The target is a conserved euryarchaeal protein from Thermoprotei, or possibly one domain of it: MVQPRVEGTGFGYIVINGACYEYDVVIYPDGTVARRPKYLSSSRKNVYGHTPLSRREAEHILSKAGQVDYIVIGTGQYGALPVEDDAKELFSARAKLVLKPTRQAIEEYNRLAGEGHRVLAVFHVTC

The starting binder is a nanobody (VHH), numbered sequentially along its chain: EVQLVESGGGVVQPGGSLRLSCVASRIAVSSSAWAWYRQTPGNQRDWLATISRGGLTAYADSVKGRFTVSRDNAKNTVYLQMNSLRPEDTALYYCRDNKYGYWGQGTLVTVSS

Predicted structure:
Amino acid sequence: MVQPRVEGTGFGYIVINGACYEYDVVIYPDGTVARRPKYLSSSRKNVYGHTPLSRREAEHILSKAGQVDYIVIGTGQYGALPVEDDAKELFSARAKLVLKPTRQAIEEYNRLAGEGHRVLAVFHVTC
Amino acid sequence: EVQLVESGGGVVQPGGSLRLSCVASRIAVSSSAWAWYRQTPGNQRDWLATISRGGLTAYADSVKGRFTVSRDNAKNTVYLQMNSLRPEDTALYYCRDNKYGYWGQGTLVTVSS
């Protein structure tokens, strides 16, 4: 499977294989780009004042991921996306986890996917 | 060095249940995360379920609600409970440790009438 290249990002958007997405995305190892299922974390918003990446969201993303060598999570342009501890635990149990602000996470994604690794990526594109 | 032995496979009718076991040697089950995979001829191994060191579980869509991963640290064993089996579940089933990445030899599950 050939995974897409992330060509750019700014506050509130990300460009992947020429398409502009104005929302958070998941890139699957099979090359699929989907909207991040933030609604699965919405019950946790009151805890942080923001919608985090919760365990329930992580379970859903992982259930669709297939074979994964690396998981890359971009935590926003300013690194402000909370990723709950149990979500991190599930990701780390599945594959090698890279957790960085979104611009740095994109660099790791492009490198790893370009080297032929199967990468599951989640990119938060705002804060 | 690490040795993983799967068992509990067999022939079962659609709708039936099986419980697979993975007995580990030279690694404590409590020290690692564990996963179950399955493989059909000509295909890559498909991930099915993971149990983390802390006991958190996650499942592939194809098995969610039907399969349950668990462990018994005292028996040094990881389990896969498979319910509501379908013909498409026919495969060779493997356990794998996340610490060293070893595989077992697999146990065959055949679901047919």
């Amino acid at each position: 499977m050939v995974q897409p290249r992330v060509e750019g990002t700014g506050f509130g958007y990300i460009v992947i294989n020429g398409a502009c997405y104005e929302y958070d995305v998941v890139i699957y190892p099979d090359g699929t780009v989907a909207r991040r299922p933030k609604y699965l974390s919405s019950s946790r918003k009151n805890v942080y004042g923001h919608t985090p990446l919760s365990r329930r969201e992580a379970e859903h993303i992982l259930s669709k991921a297939g074979q994964v060598d690396y998981i890359v999570i971009g935590t926003g342009q300013y690194g402000a996306l909370p990723v709950e501890d149990d979500a991190k635990e599930l990701f780390s149990a599945r594959a090698k986890l890279v957790l960085k602000p979104t611009r740095q996470a994109i660099e790791e994604y492009n490198r790893l996917a370009g080297e032929g690794h199967r990468v599951l990526a989640v990119f938060h594109v705002t804060c | 060095e690490v040795q993983l032995v799967e068992s509990g496979g067999g022939v079962v009718q659609p709708g039936g249940s099986l419980r697979l076991s993975c007995v580990a040697s030279r690694i404590a089950v409590s020290s690692s995360a564990w996963a179950w995979y399955r493989q059909t001829p000509g295909n890559q191994r498909d991930w099915l379920a993971t149990i983390s060191r802390g006991g958190l579980t996650a499942y592939a869509d194809s098995v969610k609600g039907r399969f349950t991963v668990s462990r018994d640290n005292a028996k040094n064993t990881v389990y896969l409970q498979m319910n509501s089996l379908r013909p498409e579940d026919t495969a060779l089933y493997y356990c794998r440790d996340n610490k060293y990445g070893y595989w077992g030899q697999g146990t065959l599950v055949t679901v047919s009438s």

The site is largely helical, combining target residues R55 to K64 and D86 to R94 with the loop residue Q67. The binder's CDR2 covers much of it: S52 and G54 hydrogen-bond to target E89, L56 lies against R55, D86, E89 and L90, and T50 meets A93. Binder A33 in CDR1 and N98 in CDR3 also reach target A93, while framework residues R45, W47 and D61 engage Q67, R94 and the S63/K64 pair, respectively.

All structures and binding changes described here come from a model's prediction of each variant's interface, not from measurement. Each variant carries one swap and is compared with the parent sequence, the best design up to that point.

## Variant 1: T50W

Binder T50, in CDR2, rests against target A93, and the swap replaces it with the much larger tryptophan. The predicted effect is strongly negative. The model finds no reliable binding arrangement, probably because the indole ring cannot fit where the binder lies close to the target helix.

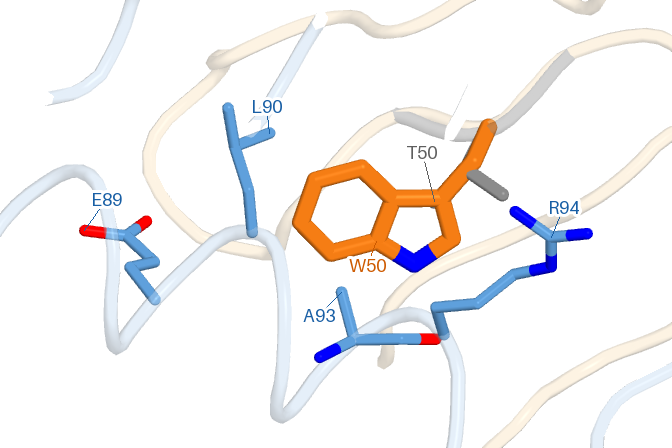
T50W is overlaid on the parent's pose near target E89, L90, A93 and R94, with the old side chain in gray, the new one in orange and target residues in blue. These views use one predicted model apiece and draw its polar contacts as dashes; a bond that most other predictions lack is treated as absent in the text.

## Variant 2: T57S

T57S removes a methyl group from a CDR2 residue that only grazes target R55, E59 and L90. The variant comes out ahead in the prediction and becomes the parent sequence. S57 has the same faint contacts, so these do not explain the gain. A small, neutral side chain without branching may suit the local loop shape.

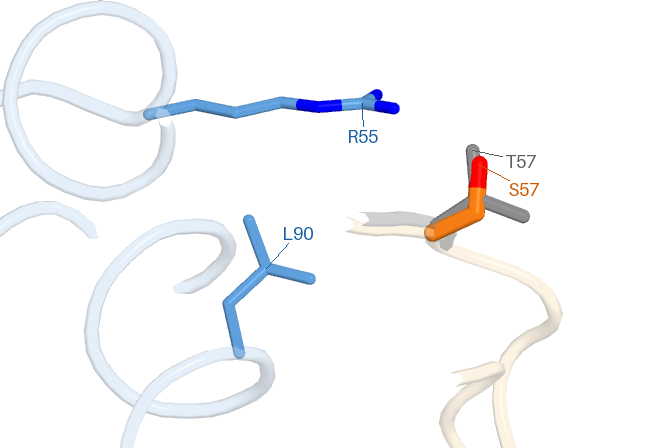
T57S is shown with target R55 and L90.

## Variant 3: A33E

In CDR1, A33 sets its methyl group against target A93. Substituting glutamate has a negative predicted effect. The binder adopts a different pose, in which E33 contacts target A19 and C20 and hydrogen-bonds to the C20 backbone. The original position may leave too little room for a long side chain.

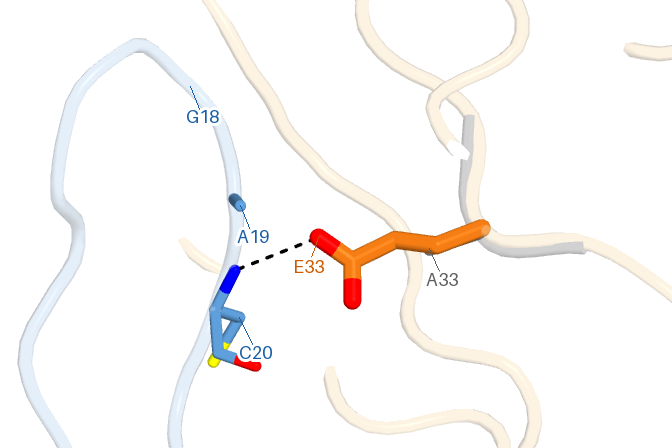
A33E is shown near target G18, A19 and C20, with the old binder overlaid on the new pose.

## Variant 4: L56D

Binder L56, in CDR2, nestles among target R55, D86, E89 and L90. With aspartate in its place, the variant falls far behind in the prediction. No dependable pose emerges. The swap likely costs hydrophobic contact with L90 while bringing a negative charge toward two acidic residues.

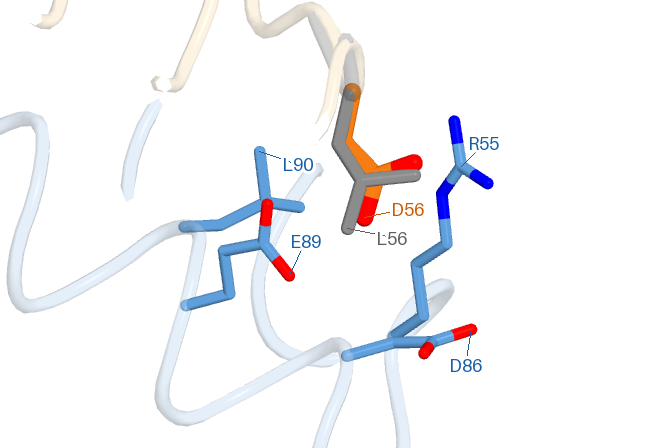
L56D is overlaid on the parent's pose among target R55, D86, E89 and L90.

## Variant 5: A33Q

A33Q replaces the alanine facing target A93 with glutamine, which resembles glutamate but is uncharged. The predicted effect is essentially neutral, and the parent sequence is retained. The pose shifts here too, with Q33 touching target C20 and hydrogen-bonding to its backbone. The tie therefore reflects another way of docking and does not show that glutamine fits beside A93.

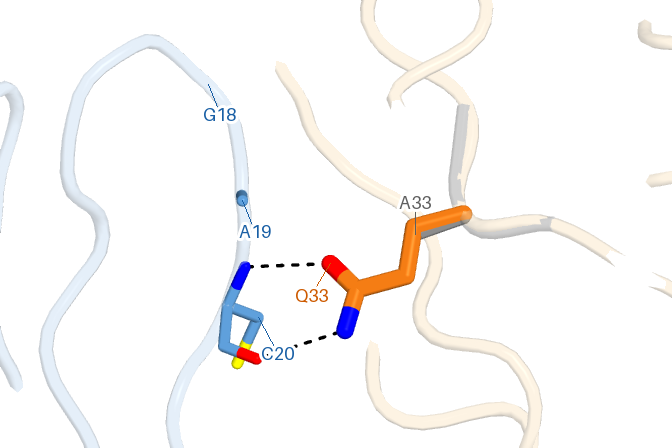
A33Q is shown near target G18, A19 and C20, with the old binder overlaid on the new pose.

## Variant 6: L56G

L56G removes the side chain that contacts target R55, D86, E89 and L90. The prediction shows a large negative effect. The model cannot place this binder with confidence. Since glycine adds neither charge nor bulk, the likely cause is loss of the leucine's packing, perhaps compounded by a more flexible loop.

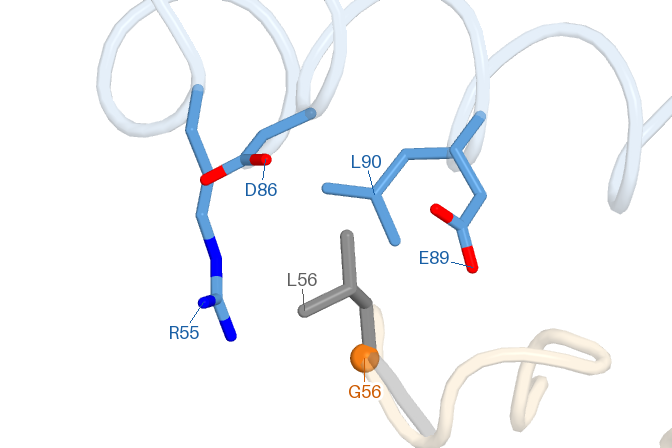
L56G is overlaid on the parent's pose beside target R55, D86, E89 and L90.

## Variant 7: Y59K

Binder Y59, at the end of CDR2, has only a glancing contact with target S63. Changing it to lysine puts the variant behind in the prediction. K59 remains just as peripheral, and neighboring binder A58 gains contact with target L62. These contacts do not account for the loss, although the aromatic ring may help support the binder's own structure.

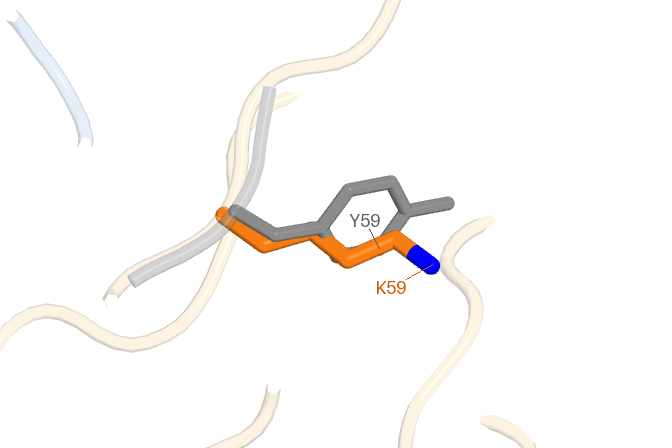
Y59K is shown with no target residue close enough to be drawn.

## Variant 8: L56Y

Tyrosine replaces the leucine that sits against target R55, D86, E89 and L90. This variant comes out far behind in the prediction. Its placement on the target is uncertain, suggesting that a broad, rigid ring cannot stand in for a compact, branched side chain.

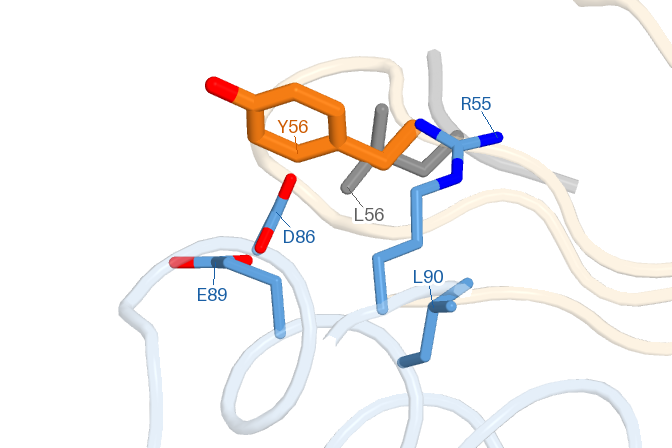
L56Y is shown with target R55, D86, E89 and L90.

## Variant 9: S57D

S57D introduces a negative charge where binder S57 lightly brushes target R55, E59 and L90. The predicted effect is negative. D57 nevertheless forms a salt bridge and a backbone hydrogen bond with R55. The cost of stripping water from the carboxylate, or its proximity to target E59, may outweigh those bonds.

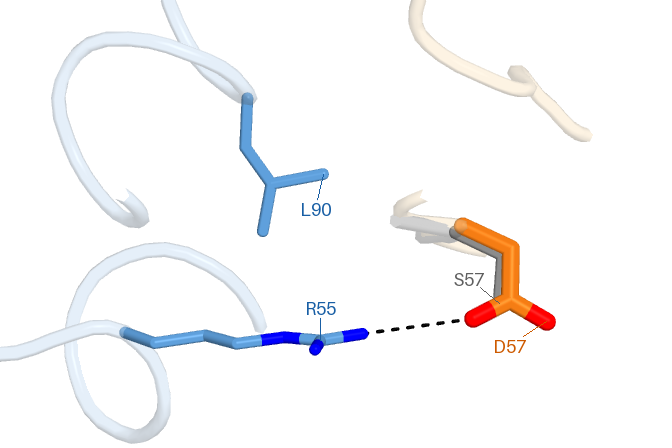
S57D is shown with target R55 and L90.

## Variant 10: L56K

L56K places a positive charge at the position contacting target R55, L90 and the acidic D86 and E89. The variant trails the parent sequence by a wide margin in the prediction. No credible complex is obtained. Opposite charges nearby apparently cannot make up for the loss of leucine's nonpolar shape.

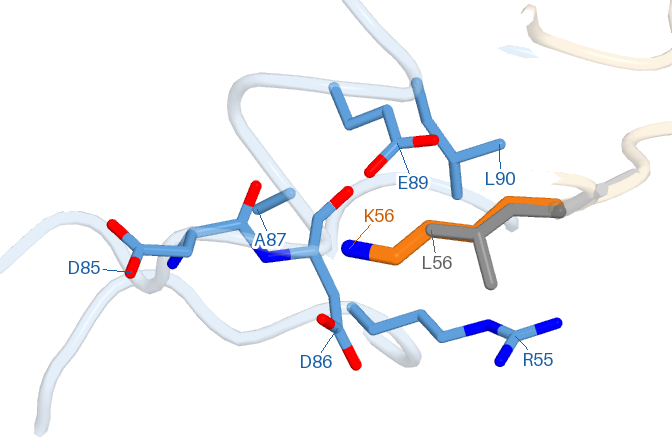
L56K is overlaid on the parent's pose near target R55, D85, D86, A87, E89 and L90.

## Variant 11: L56F

Phenylalanine keeps position 56 hydrophobic while enlarging the side chain that meets target R55, D86, E89 and L90. The predicted effect is sharply negative. The model again settles on no trustworthy pose. This suggests that tyrosine's hydroxyl is not the sole obstacle in L56Y, and that size and shape matter alongside hydrophobicity.

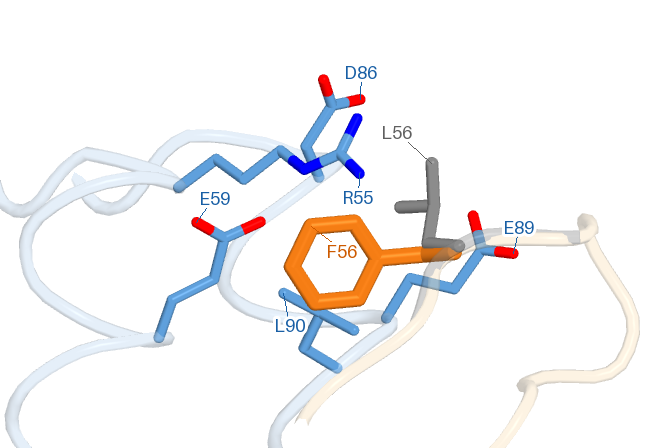
L56F is overlaid on the parent's pose near target R55, E59, D86, E89 and L90.

## Variant 12: L56Q

L56Q puts a neutral amide of roughly leucine's size against target R55, D86, E89 and L90. In the prediction, it comes out well behind. The docking is unresolved, which implies that similar volume is insufficient when the side chain is polar and differently shaped.

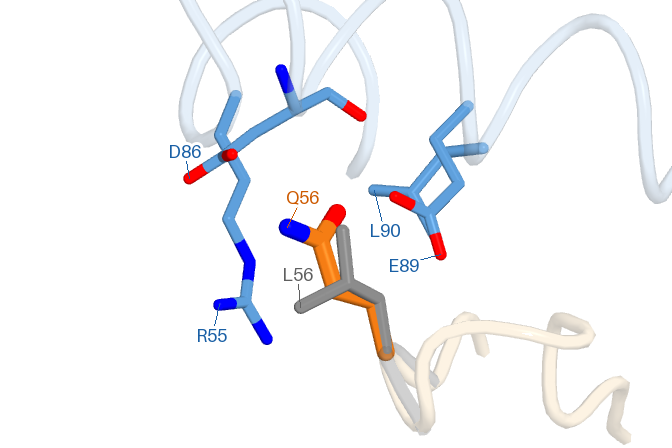
L56Q is overlaid on the parent's pose among target R55, D86, E89 and L90.

## Variant 13: A33P

Proline replaces binder A33, the CDR1 contact with target A93. The predicted effect is positive, and A33P joins T57S in the parent sequence. P33 keeps the contact with A93. Unlike glutamate and glutamine, proline is compact and nonpolar, so it probably fits the available space and may also stiffen the end of the loop.

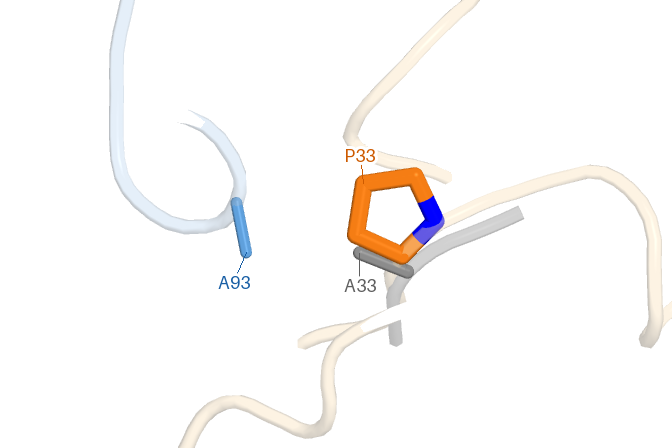
A33P is shown with target A93.

## Variant 14: Y59R

Y59R exchanges the tyrosine skimming target S63 for arginine. The prediction places this variant behind the parent sequence. As with lysine, the residue stays marginal while binder A58 gains contact with target L62, leaving the loss unexplained by contacts. Both swaps remove an aromatic ring and add positive charge, so either feature could be responsible.

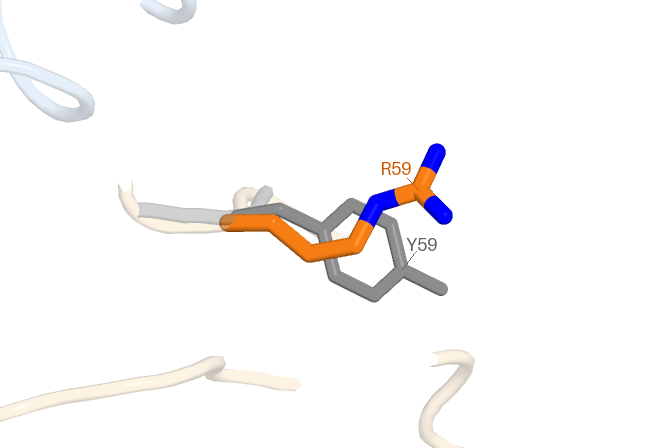
Y59R is shown with no target residue near enough to be drawn.

## Variant 15: A58V

Binder A58, in CDR2, only just reaches target L62 and L90, and valine extends it by two methyl groups. The variant comes out ahead in the prediction, so A58V is carried forward with T57S and A33P. V58 lies against target E59, L90 and R94, and binder W47 gains contact with S63. Valine likely fills spare room between L90 and the nonpolar stems of the two charged side chains.

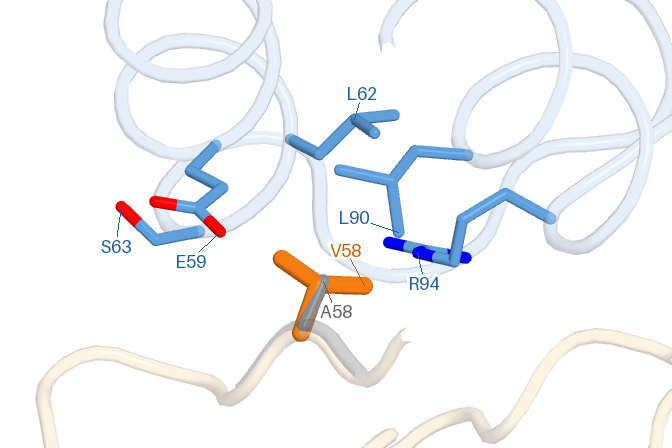
A58V is shown with target E59, L62, S63, L90 and R94.

## Variant 16: L56F

L56F is now made in the parent sequence containing P33 and V58, where L56 contacts target D86, E89 and L90. The predicted effect is strongly negative. The binder has no well-defined position on the target, so the added packing nearby does not appear to relax the shape requirement at position 56.

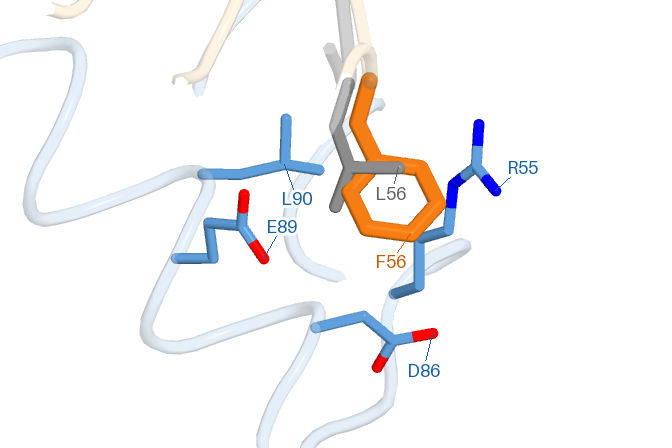
L56F is shown with target R55, D86, E89 and L90.

## Variant 17: S52H

Binder S52, in CDR2, lies against target E89 and hydrogen-bonds to it. Replacing it with histidine leaves the variant far behind in the prediction. The model offers no convincing pose. Although histidine can donate a hydrogen bond, its ring is probably too large to reproduce serine's close approach.

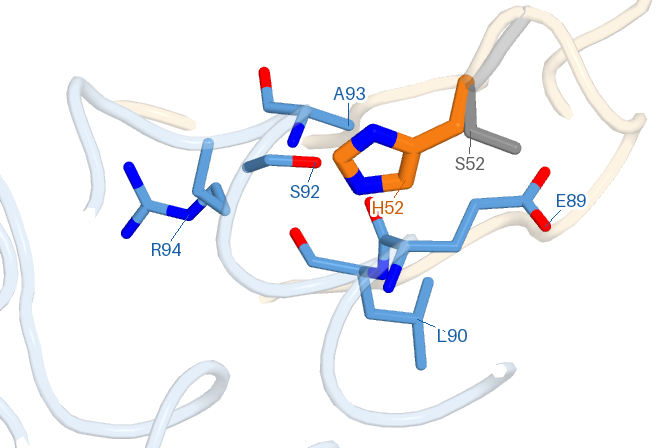
S52H is overlaid on the parent's pose near target E89, L90, S92, A93 and R94.

## Variant 18: G54D

G54D adds an acidic side chain to the CDR2 glycine whose backbone hydrogen-bonds to target E89. The predicted effect is negative. D54 retains that bond and rests against E89, but the two negative charges sit close together, and binder V58 loses contact with target R94. Charge repulsion is the likely cause, with the loss of glycine's backbone freedom a possible contributor.

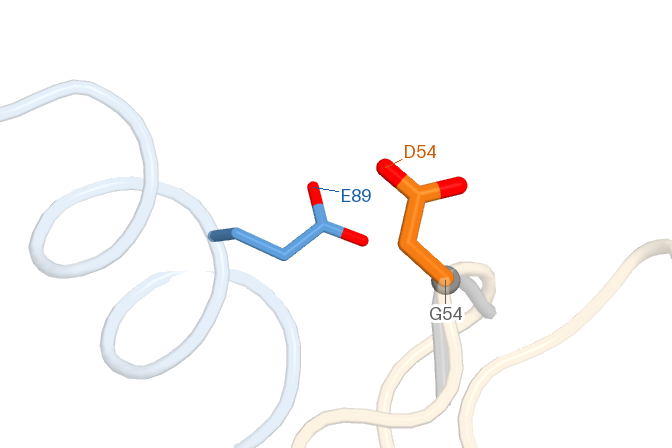
G54D is shown with target E89.

## Final design and interface requirements

The best design carries A33P, T57S and A58V: EVQLVESGGGVVQPGGSLRLSCVASRIAVSSSPWAWYRQTPGNQRDWLATISRGGLSVYADSVKGRFTVSRDNAKNTVYLQMNSLRPEDTALYYCRDNKYGYWGQGTLVTVSS

It comes out far ahead of the starting nanobody in the prediction, and its interface is modelled with confidence.

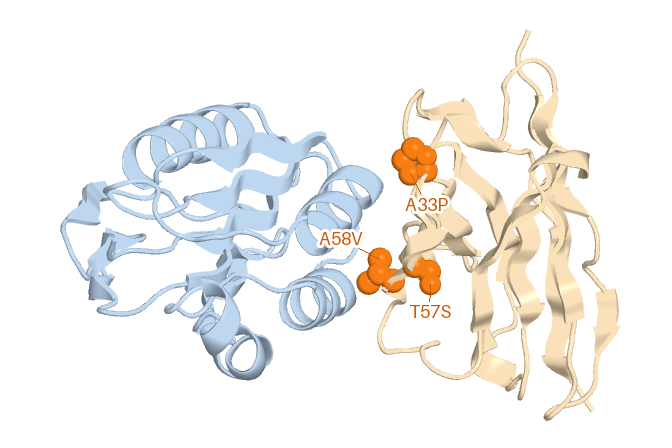
The whole final complex is shown with the target in pale blue, the binder in pale orange and the side chains that differ from the start as orange spheres.

The predictions favor a close fit of compact side chains against the target helix bearing E89, L90, A93 and R94. Binder position 56 calls for leucine against D86, E89 and L90, since every replacement tried, whether smaller, aromatic, polar or charged, is strongly disfavored. Valine at 58 extends the packing to E59 and R94, and proline at 33 suits A93. T50 beside A93 and R94, and S52 and G54 at E89, appear to need small residues, although only one alternative is tested at each. At the margins, serine is preferred at 57 and tyrosine at 59.

Binder W47 against L62, S63 and R94, D61 bonding to S63 and K64, R45 at Q67 and N98 at the A93 backbone complete the modelled interface, but are not varied. The predictions argue against bulky rings at 50, 52 and 56, acidic residues at 33, 54 and 57, and basic residues at 59, and long polar side chains at 33 shift the pose. On this highly charged surface, snug nonpolar packing and the existing hydrogen bonds fare better in the model than any added charge tried.